# Reading the interface between a minibinder and a MarR regulator

Our target is a MarR family transcriptional regulator: MTTSSAPASSTPFYGKSHSPAEESVGYLMRKVMSSIRTQADAQLSTHDLTFAQWLPLFKISKCQAMTGQAAATVAVMARELETDAASMTRTLDRLEAKGLVLRERSTTDRRVVHVVLTPEGEAVAAKVPPVLAEVLNNHLRGFTRDEWQQLLSMLRRMLANGDAVRQEQQQQPPAA

We start from this 78-residue minibinder: PPPPAMLLLLALLYADLARALAREIRARRRRGDDDDADEAEELEDDLRDAASYSRIFLRRFRRWMREYRRRRRRRRRR

In silico complex, binder last:
């Protein structure tokens, strides 16, 4: 069947010896991500927030809608963010020093200390999604809607190829 | 809850942050520049956190993709 004539264009785009980095999809993707992250950090720094500190604030905000034993504690935060309690305590100390969080001892179990956002903490945590959208749109300046749609399409095709390889590996037990 | 594209974006942004922090920490060690112990500790904490957050978002993105494919297969058979 000639419908699978992809072998006719079987020359790989990347060999063992590579041309300039400007032709590397991996290099360009990394540079774009670094640019987005750096610019997001710069915008967040105007609110005295690092990108590393945003996720704890966001998580506390989500936990504040919960009550009782599901409320944010150092233990819950450490587990949810997959870090140890000592590291989480230091992060919360820094956020409290910035006036973004408060600690309150539980009235039902004095060993439990709850973490809540201050009004300033809530305002700052809410700024990250708009900042990310703005930074993304700035990197898409000058793109037409068709160009944006084509970029999405090509990225989706790459994702589908990666998924196919992963499914092939699932048909064989992992070596490790 | 962040949409799936945001999950992958966040995973990649935190991975980039972790690499940048690791590079900065190594550069400070080579210069012998430990003049602020609190700053050094904060960098180490941020590195550990960024690496963890990258893994969390990537895992959630992969989980979403698996569930999305299952739902698409079921809907196509309706």
């Amino acid at each position: 069947m000639t419908t699978s004539s992809a072998p006719a264009s079987s020359t790989p785009f990347y060999g063992k010896s590579h041309s300039p980095a400007e032709e590397s999809v991996g290099y360009l993707m990394r540079k774009v991500m670094s640019s987005i992250r750096t610019q997001a950090d710069a915008q967040l720094s105007t609110h005295d927030l690092t990108f590393a500190q945003w996720l704890p604030l966001f998580k506390i905000s989500k936990c504040q809608a919960m009550t009782g034993q599901a409320a944010a504690t150092v233990a819950v935060m450490a587990r949810e963010l997959e870090t140890d309690a000592a590291s989480m305590t230091r992060t919360l100390d820094r956020l409290e020093a910035k006036g973004l969080v408060l600690r309150e001892r539980s009235t039902t179990d004095r060993r439990v200390v709850h973490v809540v956002l201050t009004p300033e903490g809530e305002a700052v945590a809410a700024k990250v999604p708009p900042v990310l959208a703005e930074v993304l749109n700035n990197h898409l300046r000058g793109f037409t809607r068709d160009e944006w749609q084509q970029l999405l399409s090509m990225l989706r095709r790459m994702l589908a190829n990666g998924d196919a390889v992963r499914q092939e590996q699932q048909q064989q037990p992992p070596a490790a | 809850p962040p949409p799936p594209a945001m999950l992958l974006l966040l995973a990649l942004l935190y991975a980039d942050l972790a690499r940048a922090l690791a590079r900065e920490i190594r550069a400070r060690r080579r210069r012998g520049d430990d003049d602020d112990a609190d700053e050094a500790e904060e960098l180490e904490d941020d590195l550990r956190d960024a690496a963890s957050y990258s893994r969390i978002f990537l895992r959630r993105f992969r989980r979403w993709m698996r569930e999305y494919r299952r739902r698409r297969r079921r809907r196509r058979r309706r």

The binder's first helix lies against the target's M33, R37, F51 and W54. Its second presents acidic side chains to the target's R90 and R94, then runs past L55, L81 and E82. All structures and binding effects here are computational estimates, which only experiments could confirm.

Each mutant is built on the working design, the best so far, and compared with it. Mutations always refer to the binder.

## Around the target's R37, F51 and R94

We begin with L17N, which is predicted to improve binding and becomes the working design. Leucine touches the target's R37, F51 and A52; asparagine keeps R37 and F51, and a small polar group may suit the charged arginine better. On the second helix, binder E42 gains a salt bridge to target K98, while binder R48 loses its hydrogen bond to target S87.

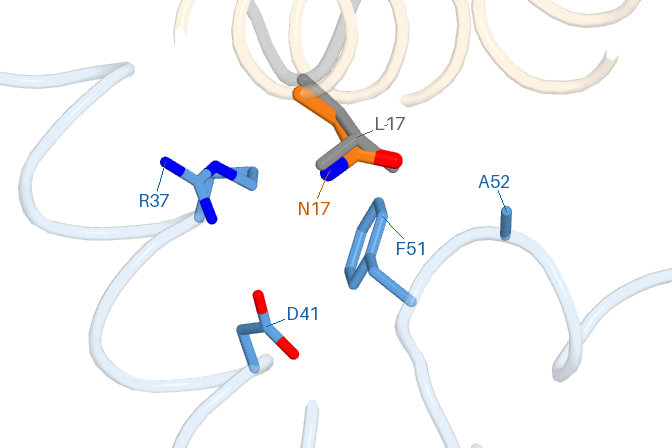
L17N beside target R37, F51 and A52, with the old side chain gray, the new one orange and target residues blue. Dashes in these pictures mark polar contacts in a single prediction; the text counts only contacts that most of the models share.

Next, L13F with D45E underperforms badly in silico, yielding no reliable complex. Binder L13 sits among the target's M33, I36, R37 and F51, while binder D45 pairs with target R90 and R94. Both replacements are larger, and either could spoil the fit.

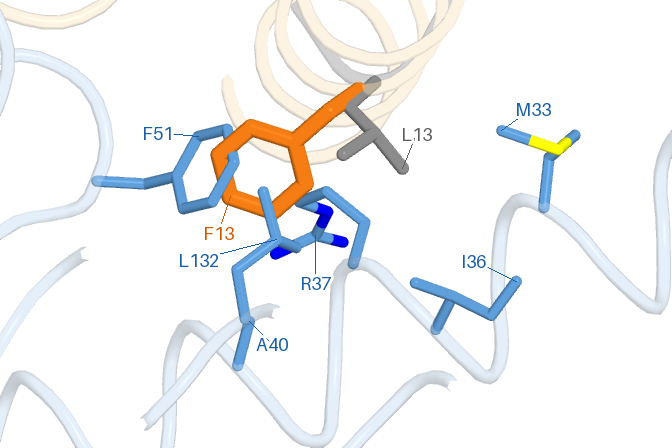
L13F, overlaid on the earlier pose, among target M33, I36, R37 and F51.

For E41R with E42G, the predicted effect is strongly negative. The glutamates form salt bridges with target R94 and K98, and binder E42 also hydrogen-bonds to target Q53. Their replacements hardly reach the target. Removing acids and adding a base plausibly works against this positive patch.

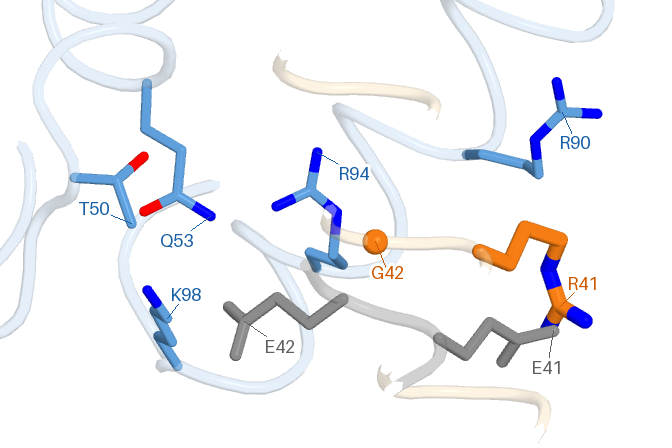
E41R and E42G near target Q53, R90, R94 and K98.

N17Q is predicted to impair binding severely. Glutamine still meets target R37 but loses F51. The amide is the same, so the extra methylene appears to be the problem.

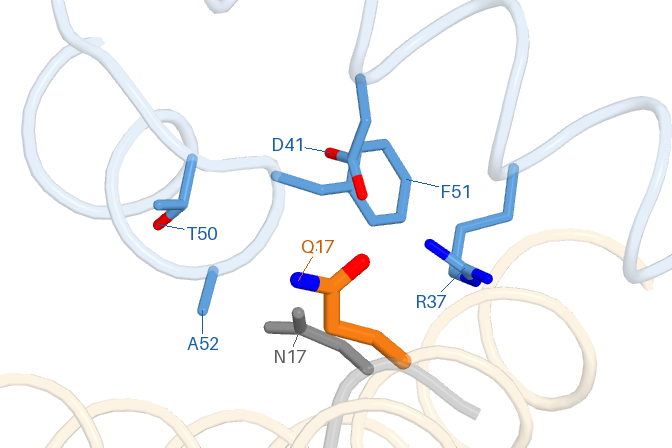
N17Q beside target R37 and F51.

Y14F with E41Q outperforms in silico, and we carry both forward. Phenylalanine gives up tyrosine's hydrogen bond to the backbone of target F51, but extends its packing from F51 to W54 and L55. Glutamine gives up the salt bridge to target R94. Better hydrophobic packing may outweigh those losses, though neither mutation is tested alone.

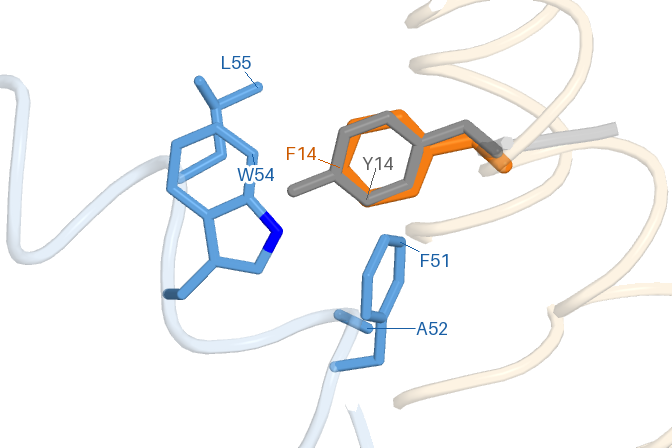
Y14F against target F51, W54 and L55.

The predicted effect of L9F with D45E is negative. Position 9 touches target M33 either way, while the longer acid at 45 switches from target R94 to R90. Binder D38 and E42 also lose contacts with R94, so a disturbed charge network may contribute.

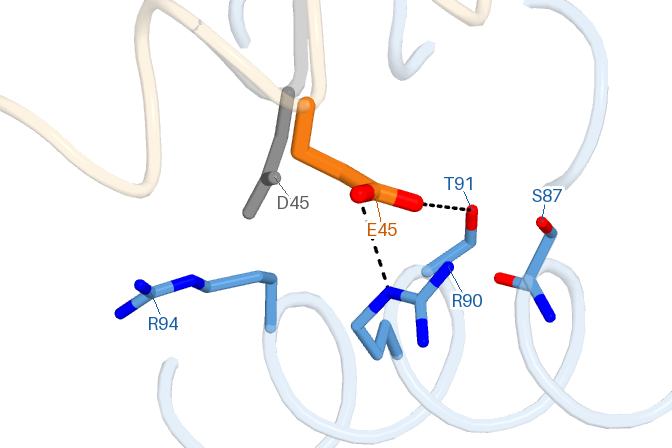
D45E near target R90 and R94.

## The face of the first helix

L10R with F14P is predicted to impair binding sharply, and no dependable pose emerges. Binder L10 rests on target W54, and binder F14 on target F51, W54 and L55. A charge beside that hydrophobic surface and a proline within the helix are both plausible causes.

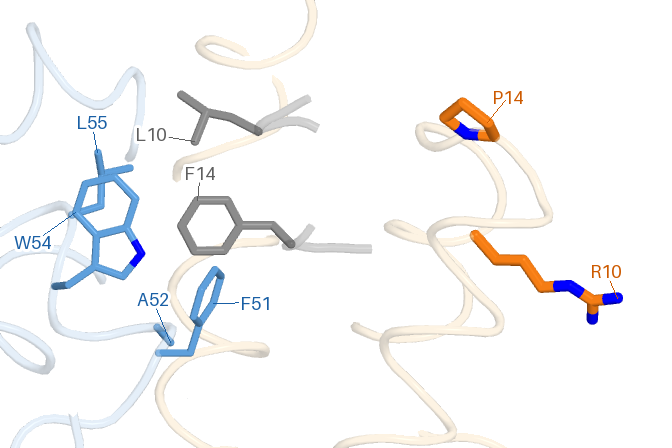
L10R and F14P, overlaid on the earlier pose, near target F51, W54 and L55.

D16Q alone underperforms by a wide margin in silico, leaving the binder's placement uncertain. Aspartate lies against target S34 and forms a salt bridge with R37, which neutral glutamine cannot reproduce.

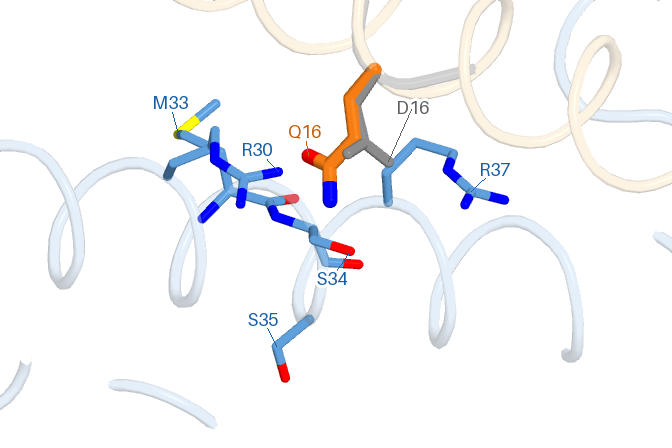
D16Q, overlaid on the earlier pose, beside target S34 and R37.

Combining L13I with R60Y has a strongly negative predicted effect, with no trustworthy complex. Removing binder R60 should ease repulsion from target K59, yet any benefit is hidden. Isoleucine's branching may fit poorly among target M33, I36, R37 and F51, or the tyrosine may be responsible.

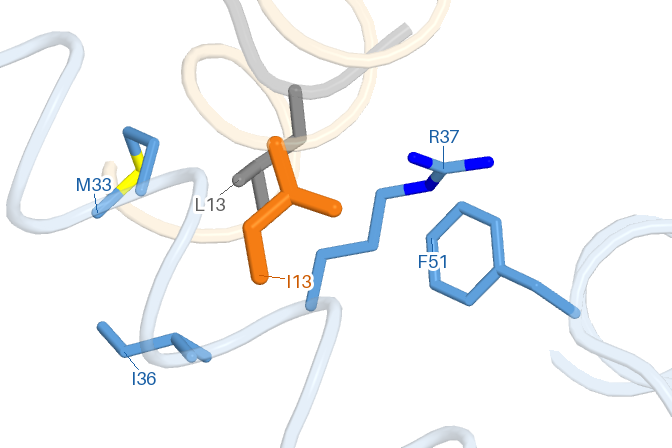
L13I among target M33, I36, R37 and F51.

## Both helices near the target's F51 and A52

A50V with Y53I is predicted to impair binding greatly, and the pose becomes unreliable. Binder A50 only grazes target A52, whereas binder Y53 covers target L55, P56 and L81. Isoleucine may not span that surface, and both new residues favor helices less than alanine does.

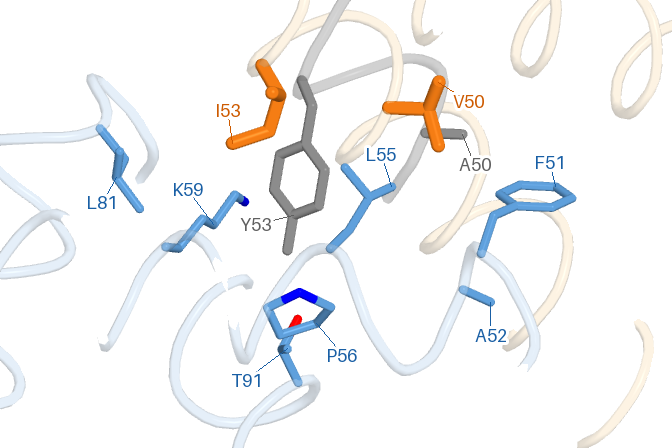
A50V and Y53I near target A52, L55, P56 and L81.

Now the reversion N17L: it underperforms heavily in silico, with no convincing pose to replace asparagine's packing on target R37 and F51. The direction agrees with our first mutant, but the contacts do not explain the size. Leucine is accommodated in the starting design, so the intervening Y14F and E41Q may matter.

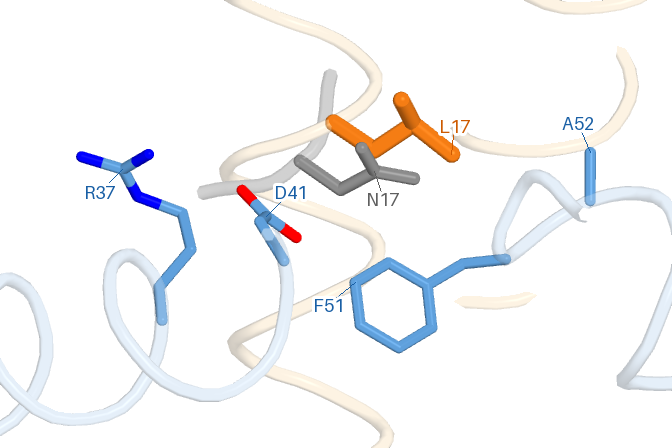
N17L beside target R37, F51 and A52.

For L13Y, the predicted effect is large and negative, and no credible complex forms in the model. This mutation isolates position 13. The space among target M33, I36, R37 and F51 seems unsuited to a bulky ring with a hydroxyl.

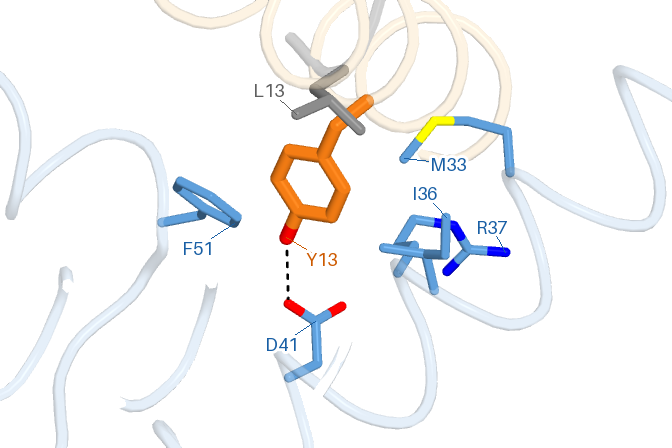
L13Y among target M33, I36, R37 and F51.

L13A with E42R also underperforms drastically in silico, without a clear placement. Alanine would leave that space underfilled, while arginine would face target R94 and K98 with like charge. We cannot separate the two.

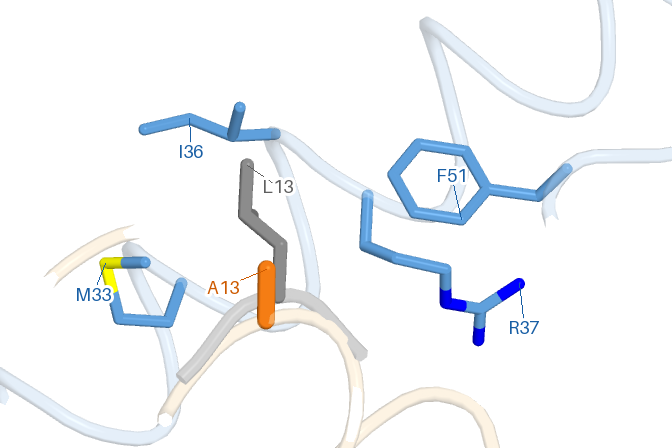
L13A, overlaid on the earlier pose, among target M33, I36, R37 and F51.

A50E with Y53H is predicted to impair binding profoundly, again leaving the pose unresolved. Histidine offers target L55, P56 and L81 a smaller, more polar ring, and glutamate may crowd target A52. Either could account for the loss.

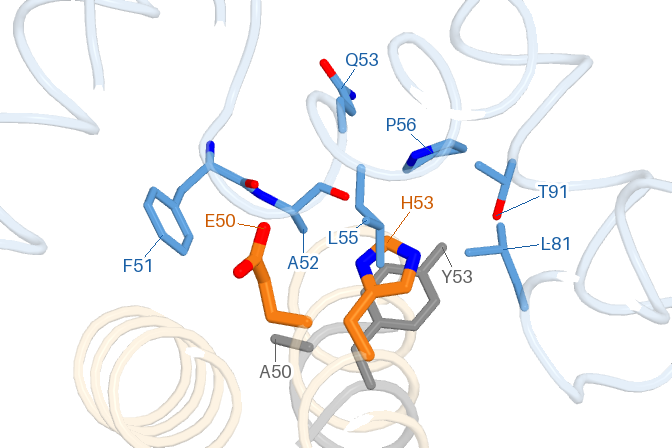
A50E and Y53H, overlaid on the earlier pose, near target A52, L55, P56 and L81.

## Around the target's E82 and C-terminal region

With R59K and M65N, the predicted effect is essentially neutral, so the working design stays. Lysine preserves the salt bridge to target E82. Asparagine hydrogen-bonds to target D163, which methionine only brushes, without a net gain for the pair.

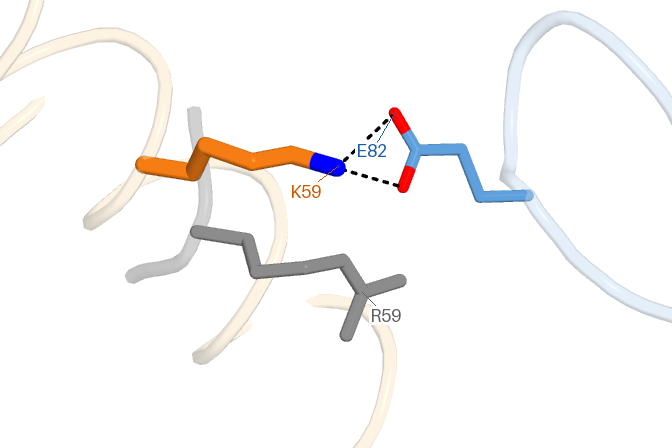
R59K beside target E82.

I56R with R60N underperforms severely in silico and gives no reliable arrangement. Binder I56 packs against target L81 and E82. Arginine might pair with that glutamate, but could cost more in hydrophobic packing than is recovered, even with binder R60 no longer near target K59.

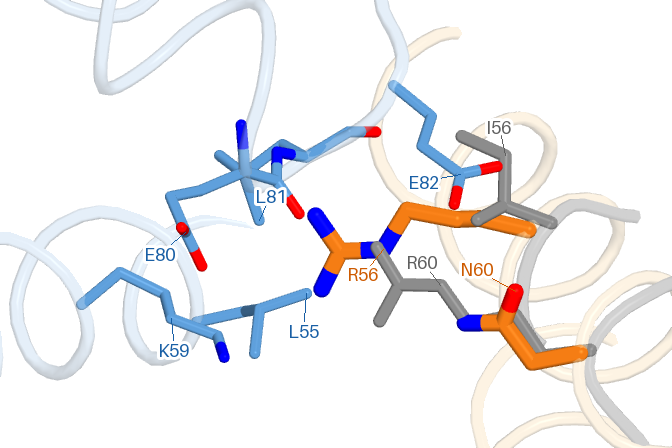
I56R and R60N, overlaid on the earlier pose, near target K59, L81 and E82.

A5L with I56L is predicted to improve binding, and both enter the working design. Alanine at 5 makes no steady contact, whereas leucine reaches target R156, and binder L8 now meets target L159. Position 56 retains target L81 and E82. The broader interface is a plausible explanation, although the credit belongs to the pair.

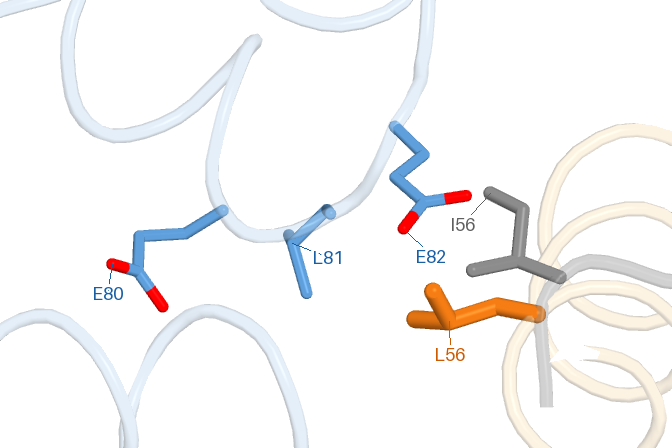
I56L against target L81 and E82.

D16S has a strongly negative predicted effect, with no dependable pose. Serine cannot replace the salt bridge to target R37. Since both a longer and a shorter neutral residue fare poorly here, the charge probably matters.

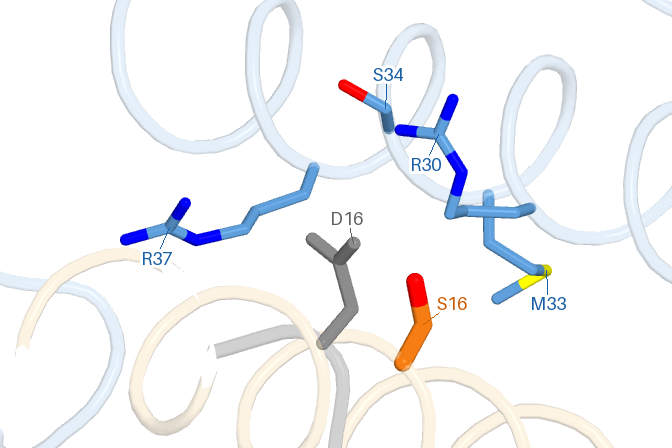
D16S near target S34 and R37.

## What the target wants

The best design carries A5L, Y14F, L17N, E41Q and I56L: PPPPLMLLLLALLFADNARALAREIRARRRRGDDDDADEAQELEDDLRDAASYSRLFLRRFRRWMREYRRRRRRRRRR

Its modelled interface is confident, and it far outperforms the starting design in silico.

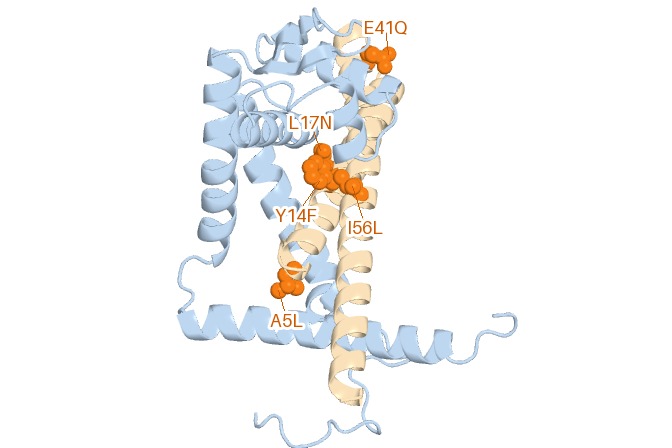
The final complex, with the target pale blue, the binder pale orange and side chains that differ from the start as orange spheres.

On the binder's first helix, the predictions favor leucine at 13 against target M33, I36 and F51, aspartate at 16 for target R37, and asparagine at 17. Each is supported by single mutations. Paired mutations suggest hydrophobic residues at 10 and 14 for target W54, and leucine at 5 to extend the contact.

On the second helix, where the evidence all comes from pairs, they favor acids at 42 and 45 facing target R90, R94 and K98, while 41 can be neutral. They also favor tyrosine at 53 and leucine at 56 against target L81, with either arginine or lysine at 59 for target E82.

The predictions argue against resizing binder L13, neutralizing D16 or lengthening N17. More tentatively, they discourage proline in the first helix, charges on the hydrophobic face, and basic residues opposite the target's positive patch.